The target was cytochrome c from Hydrogenimonas. Its site was a helical surface where a hydrophobic patch sat among acidic and basic side chains, and the binder was a nanobody (VHH).

Target sequence: MKKIVLTMLIMTGLLCAESYTKADRIKDMHKMAGGMKLIQNGFLYRCPEHSCLIDGAERILGVVKTLETQEMKDFLPEDQKYAYKFGQKSARMIELYAKDLIDSAKSNNMDDALEDYNQILRQCASCHLRLRK

Starting nanobody: QVQLQESGGGSVQAGGSLKLSCAASGRTISGFVIGWFRQAPGQDREFVATISHRGSTVYADSVKGRFTISRDNAKNTGYLQMNSLKPEDTAVYYCAALLPPDGDTFELKWYWGQGTQVTVSS

Numbering runs sequentially along each chain, without an antibody scheme. Initially, the nanobody's Val33, Ser52 and Val58 surrounded target Leu96, its Ser52, Arg54 and Ser56 engaged target Asp100, and its CDR3 backbone hydrogen-bonded to target Gln119 and Arg122.

All structures and shifts in binding were predicted, with nothing measured. Each round modified the reference, meaning the best design so far, and only improvements were carried forward.

## Round 1: S52R/R54K/V58I

With S52R/R54K/V58I in the sequence, predicted affinity was far lower. In the reference, these CDR2 residues covered target Leu96 and engaged the acidic cluster of Asp100, Asp112 and Asp116. The variant could not be placed reliably, so its contacts offered no explanation.

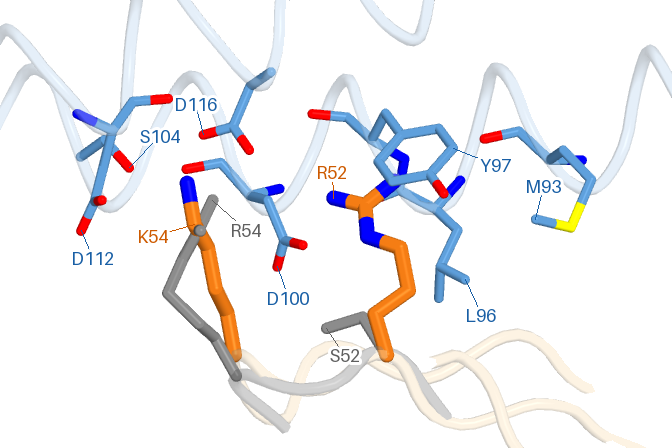
S52R and R54K overlaid on the reference pose near target Leu96, Asp100, Asp112 and Asp116, with old side chains gray, new ones orange and target residues blue. Here and below, any dashes link polar atoms that lie close in one sampled model; the description keeps to bonds found in a majority of the models.

## Round 2: T50L/G103R

The binder bearing T50L/G103R was predicted to stick far better, and became the reference. In CDR2, Thr50 had only grazed target Leu96, whereas Leu50 packed against both Leu96 and Arg92. In CDR3, Arg103 lost the backbone hydrogen bond that glycine had made to target Arg122. Better hydrophobic coverage seemed the likelier cause, though neither change was tested alone.

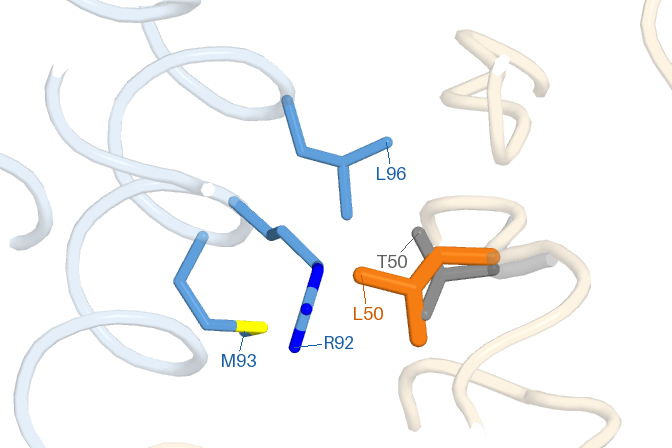
T50L beside target Arg92, Met93 and Leu96.

## Round 3: V33I/H53S/D102T

Adopting V33I/H53S/D102T gave a tighter modelled hold, and all three were kept. In CDR1, Val33 had rested on target Met93 and Leu96, while the larger Ile33 met Leu96 and Tyr97. Binder position 53 had no persistent contact either way, and 102 retained its backbone bond to target Arg122. Isoleucine may have fitted the patch better, but its share was not isolated.

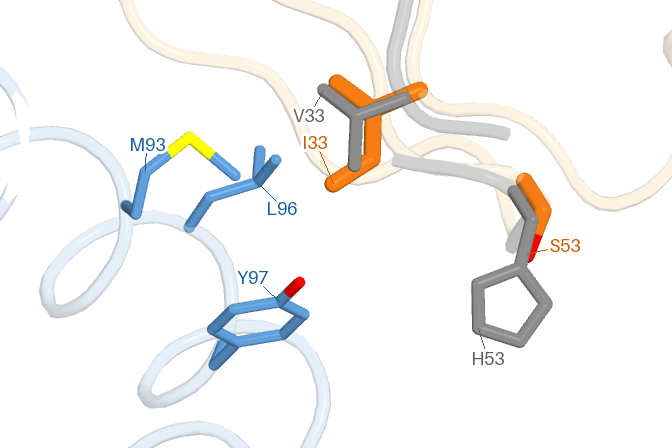
V33I and H53S with target Met93, Leu96 and Tyr97.

## Round 4: R103Q

Once R103Q was in place, computed affinity was about unchanged, so arginine stayed. Gln103 replaced a glancing contact with a backbone hydrogen bond to target Arg122, and binder Phe106 picked up target Leu129. These additions brought no clear benefit.

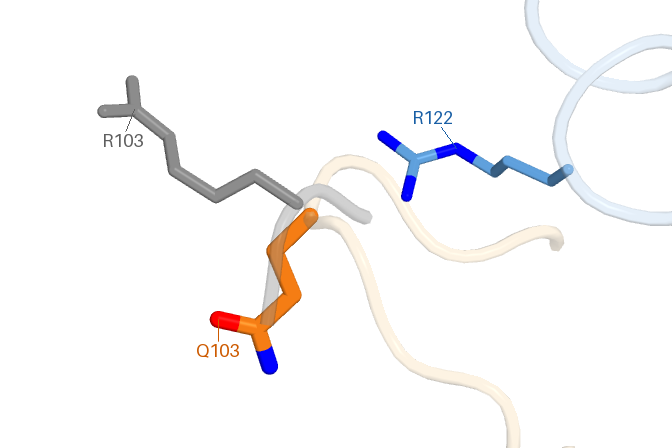
R103Q next to target Arg122.

## Round 5: S52L

The S52L binder was expected to stick far worse than the reference. Ser52 had nestled against target Leu96 while hydrogen-bonding to Asp100. The variant docked differently, with Leu52 against target Ile54 and Asp55. Leucine is bulkier and lacks a hydroxyl, so it probably did not fit the original arrangement.

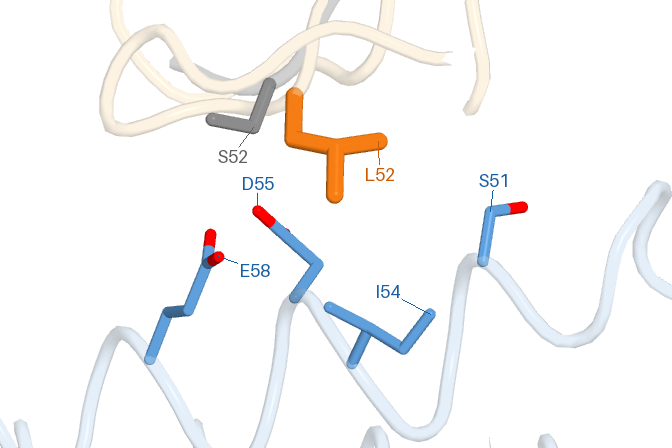
S52L near target Ile54 and Asp55, with the old binder overlaid on the new pose.

## Round 6: Y59D/P100R

With Y59D/P100R, the target was predicted to be held more weakly. Binder position 59 in CDR2 kept its backbone bond to target Lys65. In CDR3, Pro100 had brushed target Tyr97 and Gln119, while Arg100 lay against Gln119 and formed a salt bridge with Glu115. Losing proline's rigidity or tyrosine's ring may have outweighed that bridge.

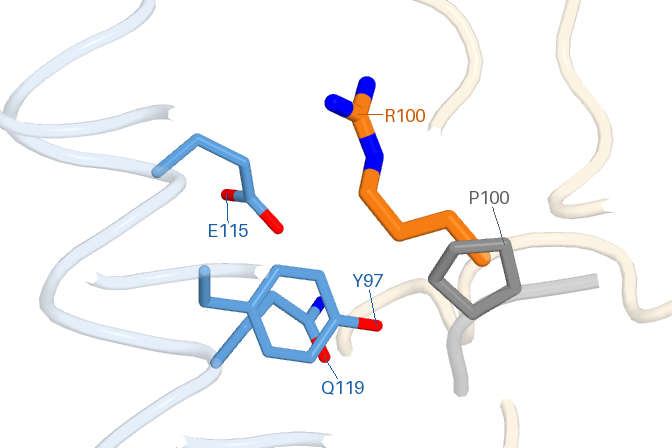
P100R with target Tyr97, Glu115 and Gln119.

## Round 7: L108E

Once L108E was introduced, predicted affinity was higher, and this became the reference. Leu108 in CDR3 had scarcely reached target Gln123. Glu108 hydrogen-bonded to it and formed a salt bridge with target Lys89, suggesting that this polar spot suited a carboxylate. Elsewhere, binder Asp44 gained packing against target Lys85, and binder Trp110 against target Met93.

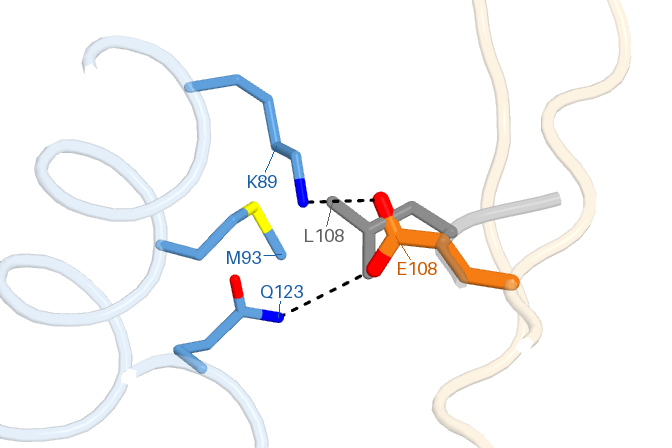
L108E among target Lys89, Met93 and Gln123.

## Round 8: R54F/T57A/F106L

The binder carrying R54F/T57A/F106L stuck worse in the prediction. Phe54 still touched target Asp100 but gave up arginine's salt bridges to the acidic cluster and its hydrogen bond to Ser104. Binder Ala57 preserved the backbone bond to target Lys99. Binder Phe106 had covered target Ala125 and Arg130, whereas leucine merely skimmed Arg130. This round alone could not separate those losses.

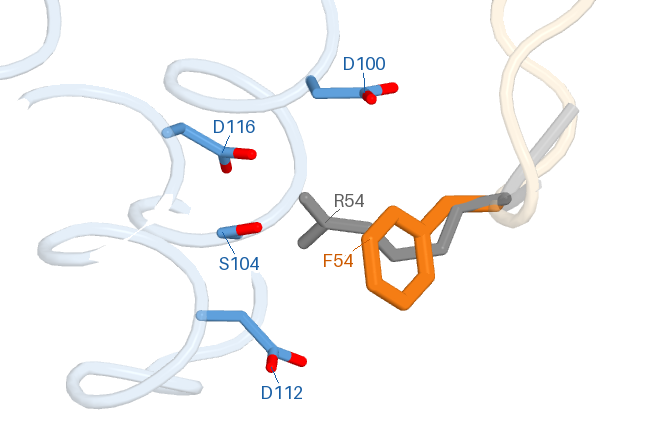
R54F with target Asp100, Ser104, Asp112 and Asp116.

## Round 9: V58T/P101D/R103F

Making V58T/P101D/R103F weakened the computed hold. Binder Thr58 traded valine's packing against target Glu95 and Leu96 for a hydrogen bond to Glu95. Binder Asp101 lost the backbone bond to target Gln119, and position 103 remained marginal. Either uncovering Leu96 or loosening CDR3 could have been responsible.

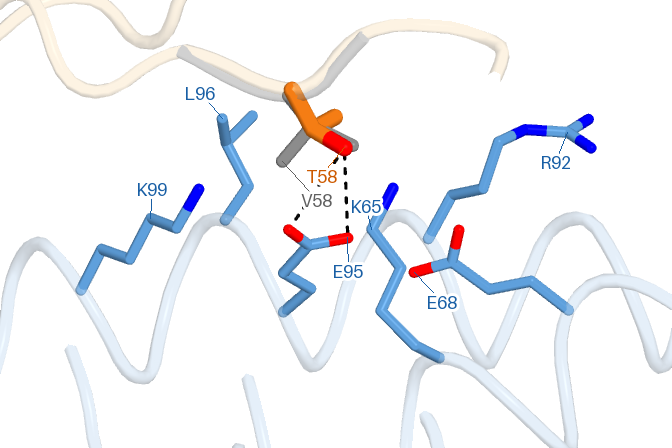
V58T near target Glu95, Leu96 and Lys99.

## Round 10: R54I

With R54I in the sequence, predicted affinity stayed about level, and the reference stood. Ile54 retained only packing against target Asp100, without arginine's salt bridges or hydrogen bond. Those interactions apparently added little net benefit, perhaps because pairing charges means stripping water from them. Their loss therefore looked a poor explanation for round 8.

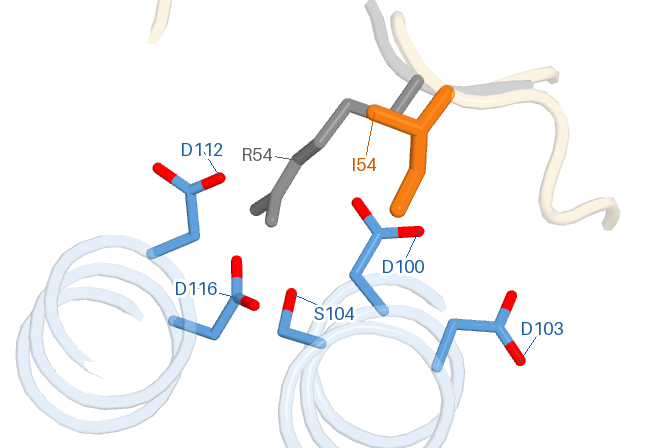
R54I with target Asp100, Ser104, Asp112 and Asp116.

## Round 11: S52R/R103Q

The binder bearing S52R/R103Q was modelled as sticking far worse. Arg52 exchanged serine's contact with target Leu96 for Tyr97 and bridged to Asp100 and Asp116, while binder position 103 stayed peripheral. Farther away, framework Asp44 lost target Lys81 and Lys85, and binder Phe106 lost target Arg130. Since R103Q alone had been neutral earlier, Arg52 was the likely cause, perhaps by shifting how the nanobody sat.

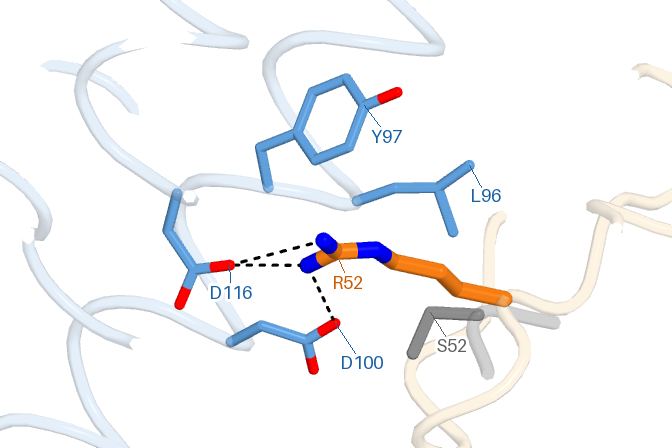
S52R among target Leu96, Tyr97, Asp100 and Asp116.

## Round 12: P101A/T102S/D104Y

With P101A/T102S/D104Y, the expected hold was about equally tight, and the changes were not kept. Binder Ala101 and Ser102 maintained the backbone bonds to target Gln119 and Arg122, while position 104 went from a faint contact with Arg122 to nothing steady. This stretch seemed tolerant because it bound through its main chain.

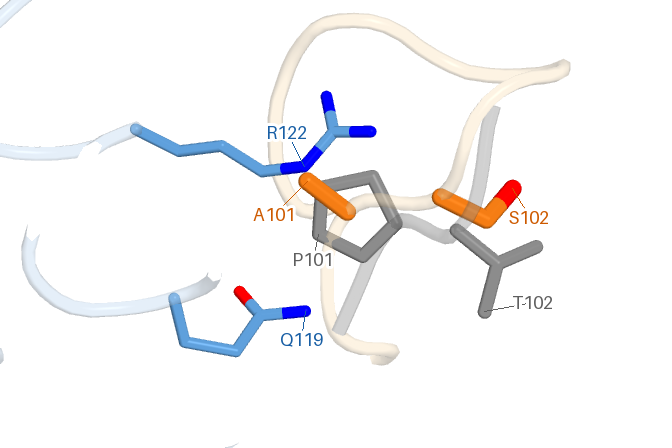
P101A and T102S beside target Gln119 and Arg122.

## Round 13: S52K/T102S

Once S52K/T102S was in place, computed affinity was much lower. Binder Ser102 kept its backbone bond to target Arg122, and Lys52 replaced serine's hydrogen bond with salt bridges to target Asp100 and Asp116. However, binder Asp44 and Phe106 lost the same partners as in round 11. Again, a long side chain at 52 appeared to unsettle distant contacts.

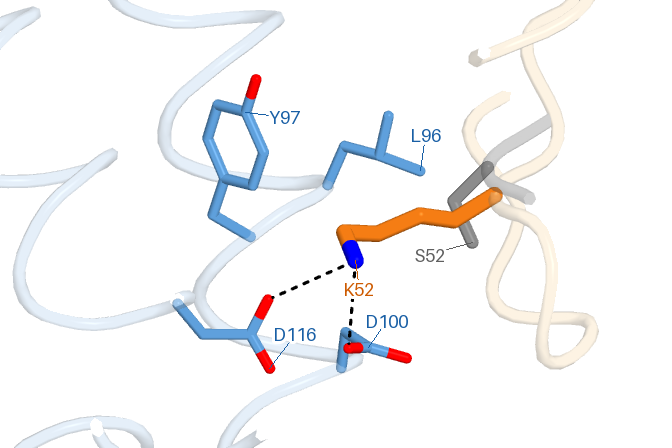
S52K among target Leu96, Tyr97, Asp100 and Asp116.

## Round 14: S52D/R103L

The S52D/R103L binder was predicted to stick far worse. Asp52 still touched target Leu96, but put a negative charge beside Asp100 where serine had made a hydrogen bond. Binder Leu103 reached target Asn118, and binder Asp44 again lost its lysine partners. Repulsion was a plausible cause, although the two changes were not separated.

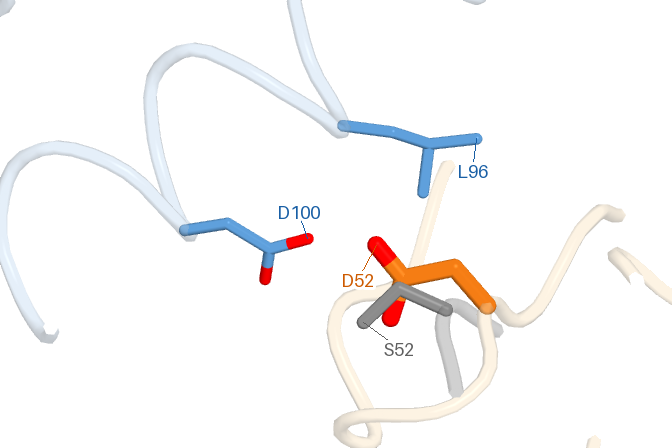
S52D beside target Leu96 and Asp100.

## Round 15: S52A

Introducing S52A loosened the predicted hold. Ala52 preserved packing against target Leu96 but could not hydrogen-bond to Asp100. The penalty was milder than with larger replacements, suggesting that both serine's hydroxyl and its small size mattered.

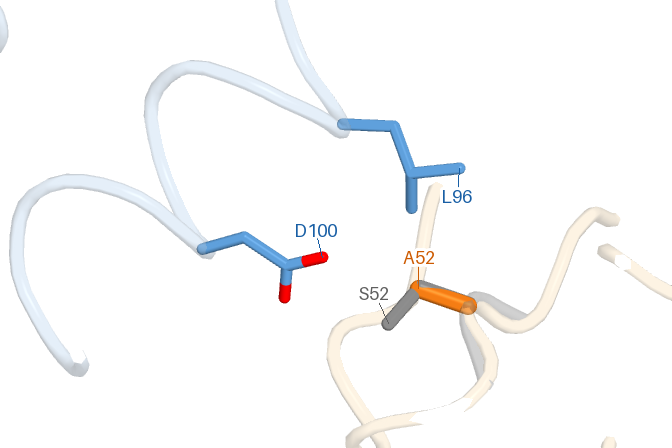
S52A beside target Leu96 and Asp100.

## Round 16: S56R/V58P/T102Q

With S56R/V58P/T102Q in the sequence, predicted affinity fell sharply. Binder Ser56 had bonded to target Asp100, Val58 had covered target Glu95 and Leu96, and Thr102 had held target Arg122 through its backbone. No trustworthy pose emerged, so crowding by arginine or distortion of CDR2 by proline remained guesses.

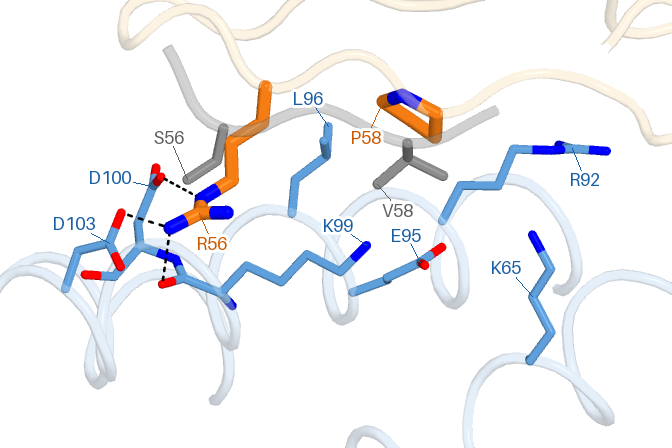
S56R and V58P with target Glu95, Leu96, Lys99 and Asp100.

## The final design and what the target wanted

The best design came from round 7. It carried V33I/T50L/H53S/D102T/G103R/L108E and was predicted to bind far better than the start, with a confidently modelled interface.

Final nanobody: QVQLQESGGGSVQAGGSLKLSCAASGRTISGFIIGWFRQAPGQDREFVALISSRGSTVYADSVKGRFTISRDNAKNTGYLQMNSLKPEDTAVYYCAALLPPTRDTFEEKWYWGQGTQVTVSS

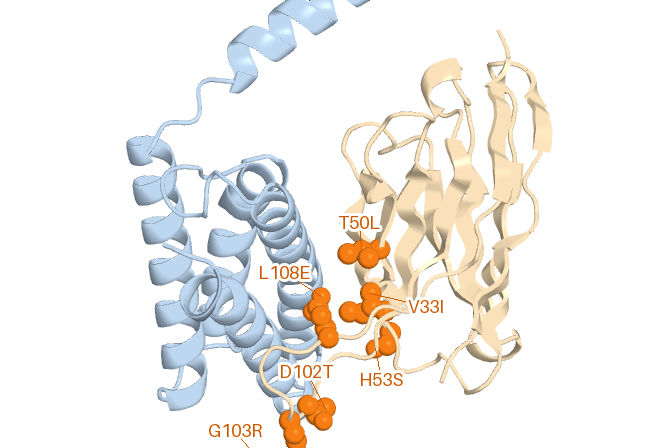
The final complex, with the target pale blue, the binder pale orange and side chains differing from the start as orange spheres.

The predictions favored aliphatic side chains at binder positions 33, 50 and 58 around target Leu96, although that evidence came from combined changes. Single changes supported a small hydrogen-bonding serine at 52, facing target Asp100, and glutamate at 108, facing target Lys89 and Gln123. The best design also retained binder Ser56, the aromatic Phe47, Phe106 and Trp110, and the CDR3 backbone bonds to target Gln119 and Arg122. Binder positions 54 and 101 to 104 tolerated some variation.

The main things to avoid were bulk or charge at binder position 52 and, less certainly, polar residues or proline at 58. New salt bridges were no guarantee of better predicted binding, particularly when existing contacts were lost along the way.